Designing a minibinder for a Salmonella fimbrial protein

An exposed beta strand poses a double chemical problem: its backbone needs hydrogen-bond partners, and the side chains around it need neighbours of matching size and polarity. Here a 79-residue minibinder faces such a site on a fimbrial protein from Salmonella enterica. All structures and binding effects described here are computed predictions rather than measurements.

The target sequence: MKKLIIAAGIAAAVASFGASAKVYTSYASVNTTVTGDSGFQINATNGKDVDVNGFKASGADLGTFVVKAPVSATAFSLSDIHAHGYPQNYVVKIAATGATGTCVATVDATGLAVLEGEEVTNCPITAFTSDSVTLKATNNALFENDVTPGTKTLTVKFTSEVN

The starting binder: SYYYDEEELRRHIRRLYGDPDEFARRYRREVRERVRNAGPNKVVNFAIGIPAGYDDVAEYMIDIINEVQDEVDAERAQQ

This is the structural model for those sequences.
């Protein structure tokens, strides 16, 4: 049995959210051997600076993802949502503009944001009305417990669906 | 959790991003710079757009993001 080696670091264009679409484009261009139509172009804006009370408030701004799905895709989905540094039981809502879809996930003890619903593992975004879909992440409910200082990271896996 | 074959992961990284060791070094550096530049107590967003069948690469990248975040936060706590 072989486990993932954690010690290796990776540099990628996708990690440079909010800085430049150029960074993401450079990352995609090094994928010269990819055979699928899975080329996303995603730009993210970090959440606004808030104090602890602002972060705890319902509707707190956790940032946005502006997603251009691969050319042939009619849908995409969000999964493997990690809210590292978030307190347990914090509830994240991700809602689409330019498409249909709303994802609600509750942060567990390990920092995984678990999607609402029995055995739900992905959240579909469908019915595009725009070339780019804006996903807004917000705090879905007043959080009444203490928040540990530190960086709060929201990381989302996007997978294309072709219909 | 998933079982990852290290050799298969490296092959997948090579297919998507080129040399796995160079990819690893650059991604860690870029994540570190993003977390540091955001400052303490900030919300920092990452997205991983990945083709179907490459979930092992996405999980690897998430692990790096979380590790680097913890490293930067620990450095700040020492200041």
């Amino acid at each position: 049995m072989k486990k993932l080696i954690i010690a290796a670091g990776i540099a990628a264009a996708v990690a440079s959210f909010g800085a430049s679409a150029k960074v993401y484009t450079s990352y995609a261009s090094v994928n010269t051997t990819v055979t699928g139509d899975s080329g996303f172009q995603i730009n993210a804006t970090n959440g606004k600076d808030v104090d602890v009370n602002g972060f705890k408030a319902s509707g707190a701004d956790l940032g946005t993802f502006v997603v251009k799905a691969p050319v042939s895709a009619t849908a995409f989905s969000l999964s493997d949502i990690h809210a590292h540094g978030y307190p347990q039981n914090y509830v994240v809502k991700i809602a689409a503009t330019g498409a249909t879809g709303t994802c609600v996930a509750t942060v567990d003890a390990t920092g995984l944001a678990v999607l609402e619903g029995e055995e739900v593992t992905n959240c579909p975004i469908t019915a595009f009305t725009s070339d780019s879909v804006t996903l807004k992440a917000t705090n879905n409910a007043l959080f009444e417990n203490d928040v540990t200082p530190g960086t709060k990271t929201l990381t989302v896996k996007f997978t294309s669906e072709v219909n | 959790s998933y079982y990852y074959d290290e050799e298969e992961l490296r092959r997948h990284i090579r297919r998507l991003y080129g040399d796995p060791d160079e990819f690893a070094r650059r991604y860690r550096r870029e994540v570190r710079e993003r977390v540091r530049n955001a400052g303490p107590n900030k919300v920092v967003n990452f997205a991983i757009g990945i083709p179907a069948g490459y979930d092992d690469v996405a999980e690897y990248m998430i692990d790096i993001i979380n590790e680097v975040q913890d490293e930067v936060d620990a450095e700040r706590a020492q200041q």

The binder pairs its strand, residues 42 to 48, with target residues K152 to F158, while its third helix lies against target H82, H84 and T151. Each mutant is built from the incumbent, the best binder so far, and compared with it.

What does Y to E at position 3 do? The mutant ranks about the same and is set aside. Neither side chain keeps a lasting hold on the target, which probably explains why this loop tolerates the charge.

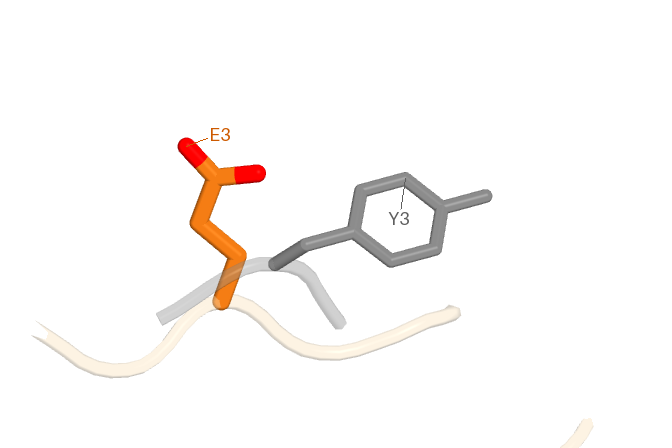
Y to E at position 3, with the old binder overlaid on the new pose, the old side chain gray and the new orange; target residues, blue elsewhere, are too distant to appear. Dashes in these pictures mark polar contacts in a single prediction; only those that persist from model to model count as bonds in the text.

How about Y to M at position 27, K to Q at 42 and F to Y at 46? The modelled interface deteriorates. Binder M27, in the second helix, trades target A15 for target Y27, which binder Y46 also reaches while keeping its strand pairing. Neutral Q42 loses the salt bridge to target D49, a plausible cost, though no substitution is isolated.

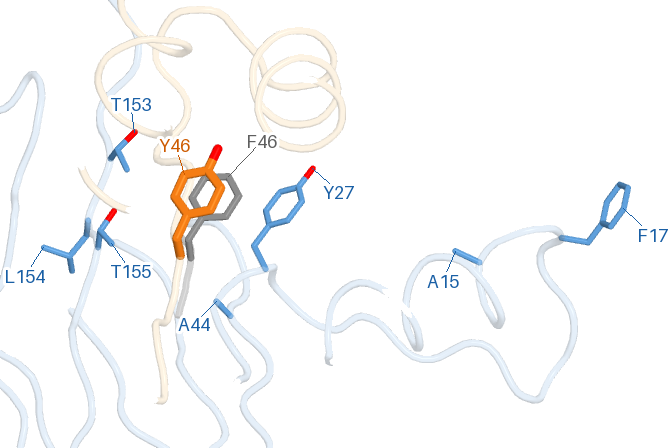
F to Y at position 46, with target Y27, T153 and T155.

Does L to A at position 9 matter? The ranking holds level, and the incumbent stays. This first-helix residue has no steady target partner at either size.

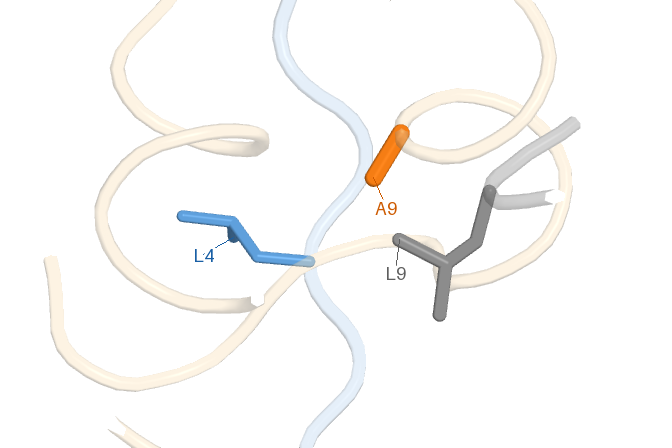
L to A at position 9, with target L4.

What follows from R to W at position 34, A to F at 47 and N to T at 66? The mutant ranks worse. On the binder strand, A47 fits against target I42, F65 and F158; phenylalanine keeps only F65 of these and adds A44. In the helices, binder W34 finds no stable partner and T66 still meets target H84. Crowding at 47 is a reasonable but unproven explanation.

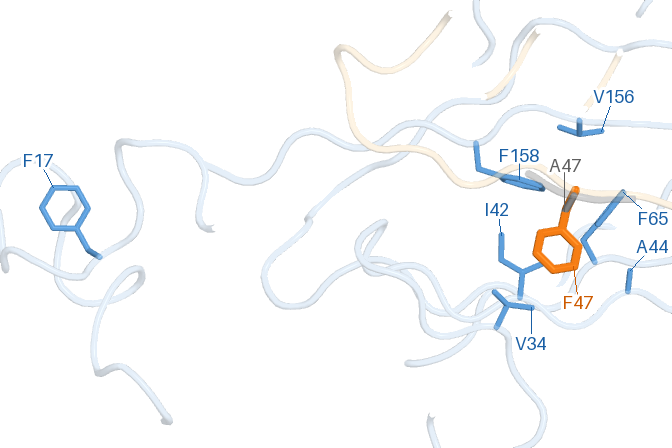
A to F at position 47, with target I42, F65 and F158.

And G to A at position 49? This ranks better and becomes the incumbent. Just beyond the binder strand, glycine only grazes target F40, I42 and F158, whereas alanine rests against F40. Its methyl group probably fills a little hydrophobic space.

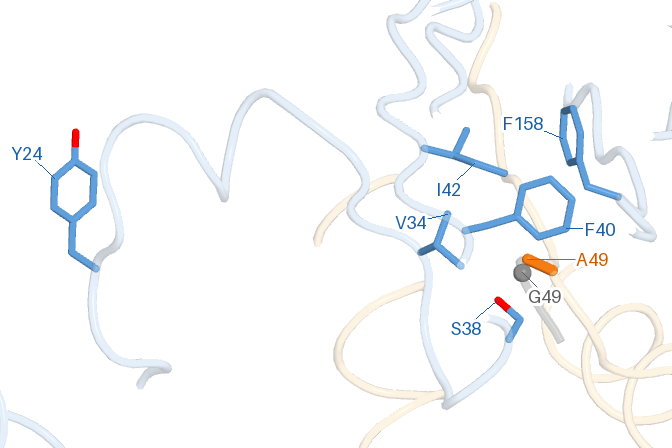
G to A at position 49, with target F40, I42 and F158.

What happens with D to S at position 70? The modelled interface deteriorates, so aspartate stays. From the third helix, it touches and hydrogen-bonds to target H84. Serine loses both interactions, presumably because it is too short.

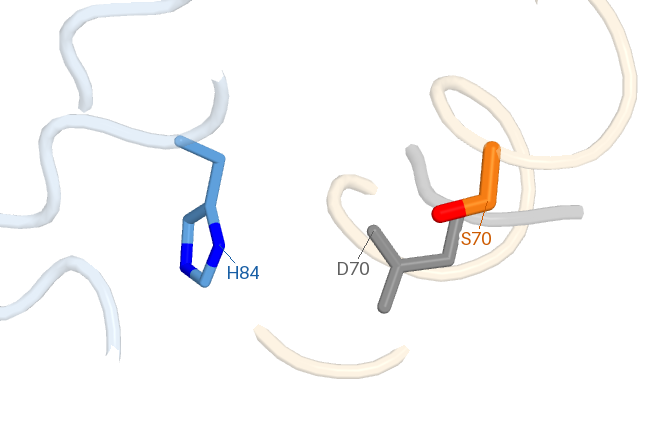
D to S at position 70, with target H84.

How does A to Q at position 38 fare? It ranks about the same and is not kept. Alanine in the second helix merely brushes target N46, while glutamine hydrogen-bonds to it. Such a bond may gain little when it replaces bonds to water.

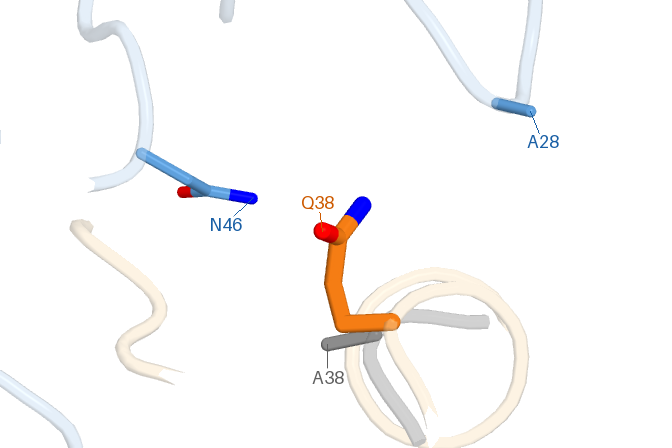
A to Q at position 38, with target A28 and N46.

What of Y to S at position 2, Y to F at 27 and I to L at 50? The modelled interface improves, and all three carry forward. Binder positions 2 and 27 lack steady target contacts before and after, and loop residue 50 only skims the surface. Binder A49 gains a backbone hydrogen bond to target S38, while binder A58 leaves target K157. The loop may sit more comfortably, but no single substitution can claim the gain.

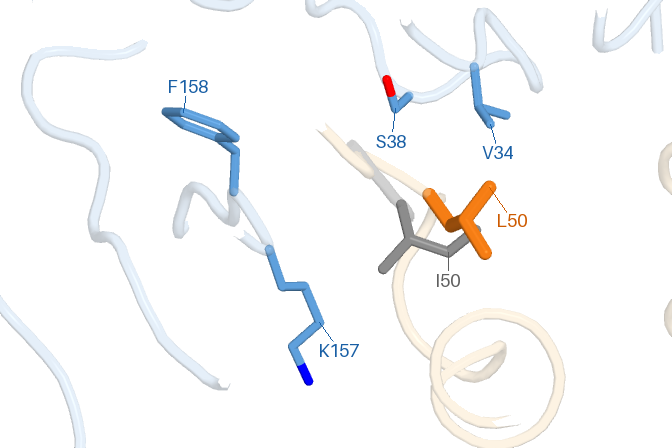
I to L at position 50, with target V34, S38 and F158.

Where does I to F at position 48 rank? Far worse than the incumbent. Both strand residues lie against target T155 and pair with V156 and F158, so local contacts do not explain the drop. The ring may unsettle the pose, since binder P51 loses target S38 and binder R76 its bond to target T151.

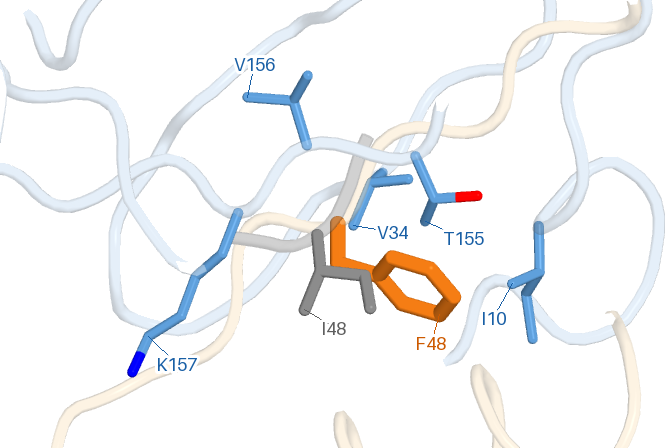
I to F at position 48, with target T155, V156 and K157.

What comes of F to Y at position 23, N to T at 45 and R to Y at 76? The combination ranks worse. In the binder helices, Y23 lets go of target L4 and Y76 loses the hydrogen bond to target T151. On the binder strand, threonine adds packing but lacks asparagine's bond to the target L62 backbone. Any of these losses could contribute.

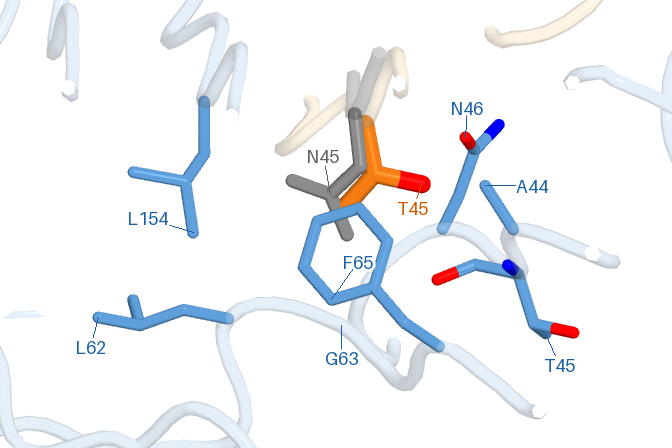
N to T at position 45, with target T45, L62 and F65.

Does V to I at position 43 make a difference? The mutant ranks better and takes over as incumbent. Isoleucine retains valine's contacts with target F55 and L62, adds Y24 and S26, and pairs its backbone with target T25 and Y27. The extra carbon seems to favor a shifted pose in which the binder strand engages another target segment.

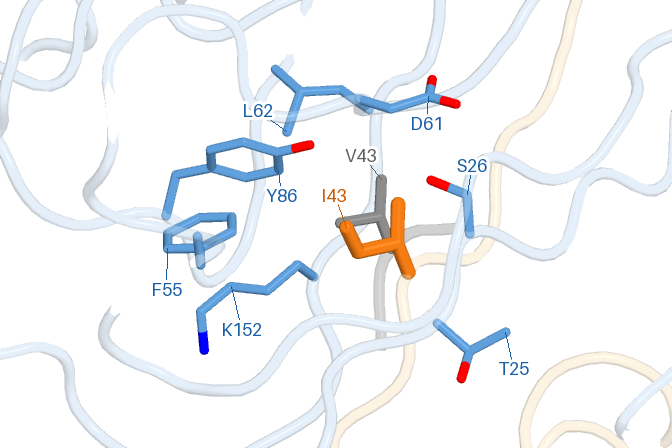
V to I at position 43, with target T25, S26, F55 and L62.

What about N to M at position 45? The modelled interface deteriorates. Asparagine pairs with target Y27 and S29 and hydrogen-bonds to the backbones of L62 and L154. Methionine gives these up for a backbone bond to target N46 and packing against G63, T64, F65 and L154. As with threonine, packing apparently cannot replace the amide.

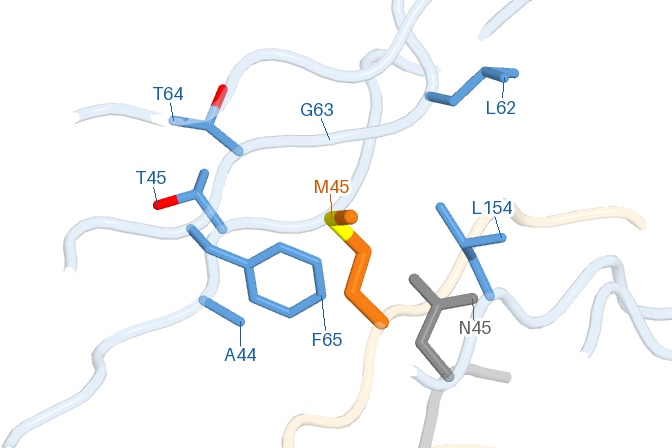
N to M at position 45, with target L62, F65 and L154.

Is L to I at position 16 any different from the incumbent? The two rank about equally, and leucine stays. This first-helix position seems peripheral, exchanging a glancing contact with target K2 for one with V34.

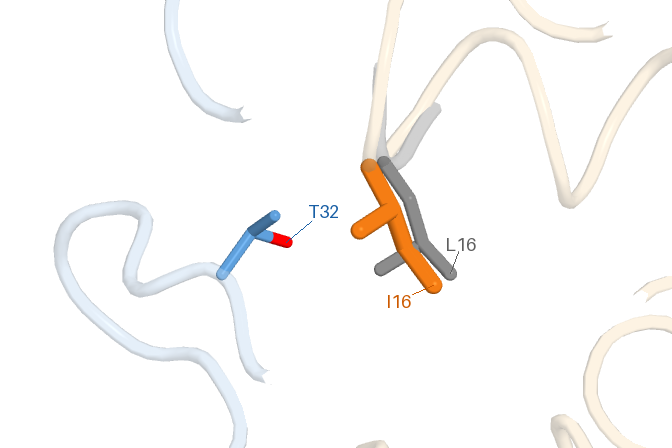
L to I at position 16, with the old binder overlaid on the new pose and target T32 drawn.

What does K to S at position 42 bring? The ranking is essentially unchanged, so lysine remains. Both residues pair with target K152 through the backbone. Lysine's earlier salt bridge is already absent in this incumbent, which may explain why its side chain is dispensable here.

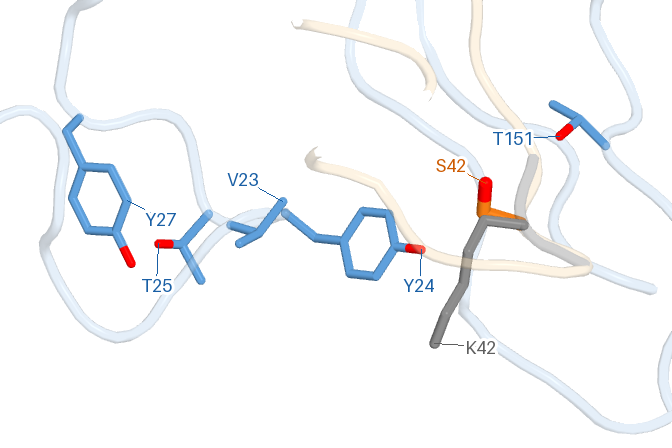
K to S at position 42, with target Y24, T25 and T151.

How do F to I at position 23, N to Y at 41 and I to V at 62 fare together? They rank worse. Binder I23 loses target L4, while binder V62 still touches target H82. In the loop before the binder strand, tyrosine moves to target V50 and D51, abandoning asparagine's contact with Y24 and its bond to the G150 backbone. The blame cannot be apportioned.

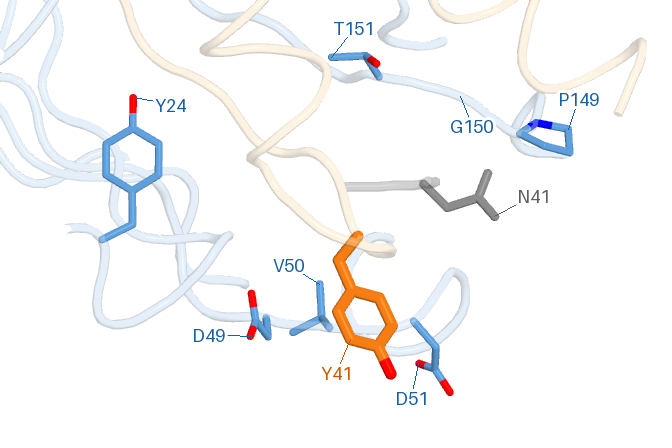
N to Y at position 41, with target Y24, V50, D51 and G150.

And N to M at position 41, alone? The modelled interface deteriorates sharply. Methionine reaches target V50, V52, F55 and P149 but, like tyrosine, forfeits Y24 and the G150 bond. This suggests that the small amide positions the loop in a way that bulkier groups do not.

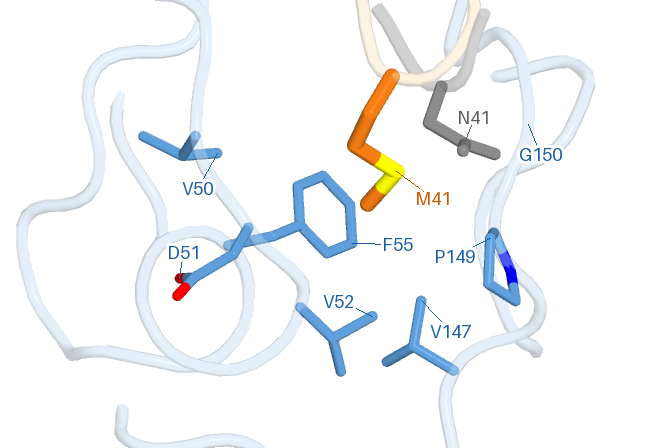
N to M at position 41, with target V50, V52, F55 and P149.

What results from I to S at position 43, A to D at 49 and D to E at 73? The mutant ranks far worse. Binder S43 loses isoleucine's packing and its pairing with target T25 and Y27. Binder D49 bonds to target S38 but brings charge beside hydrophobic F40 and I42, while binder E73 preserves the bonds to target T151. The first two look chemically costlier, though neither is tested alone.

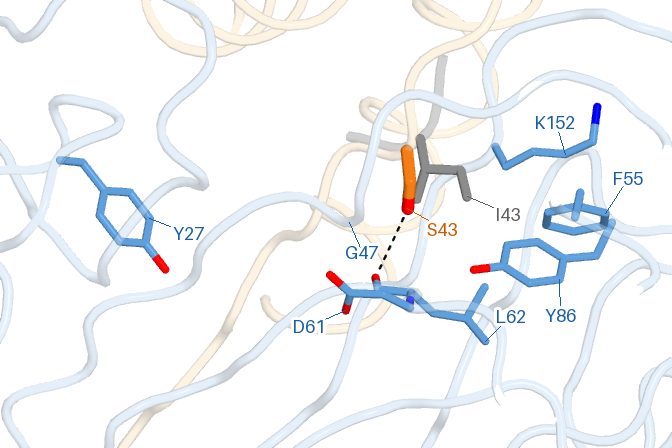
I to S at position 43, with target Y27, F55 and L62.

The best design overall is therefore the incumbent carrying S2, F27, I43, A49 and L50. It ranks far better than the start, and its interface is predicted with confidence.

Its sequence: SSYYDEEELRRHIRRLYGDPDEFARRFRREVRERVRNAGPNKIVNFAIALPAGYDDVAEYMIDIINEVQDEVDAERAQQ

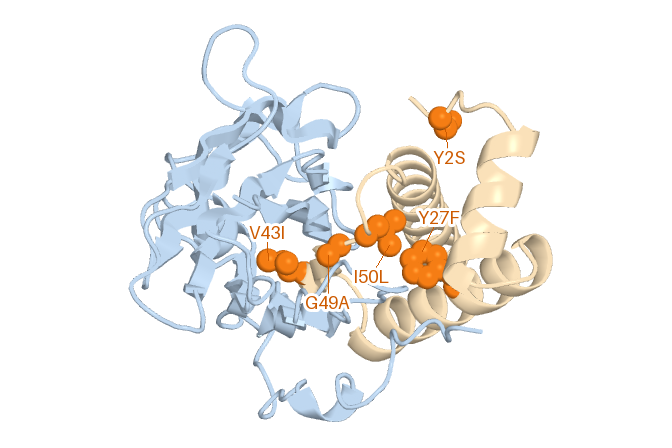
The final complex, with the target pale blue, the binder pale orange and side chains that differ from the start as orange spheres.

The predictions favor a binder strand that pairs with target K152 to F158 and also engages T25 to S29. Along it they prefer isoleucine at 43 against target F55 and L62, and isoleucine over phenylalanine at 48. Alanine suits position 49 beside target F40, and probably 47 as well. Asparagine is favored at 41 and 45, where it bonds to the target backbone. On the third helix, aspartate at 70 is preferred for reaching target H84, while binder Q69 and D73 bond to target T151.

The models disfavor large side chains at 41, methionine at 45, an aromatic ring at 48 and serine at 70. Less certainly, since the evidence comes from combined substitutions, they also discourage bulk at 47, a small polar residue at 43 and charge at 49.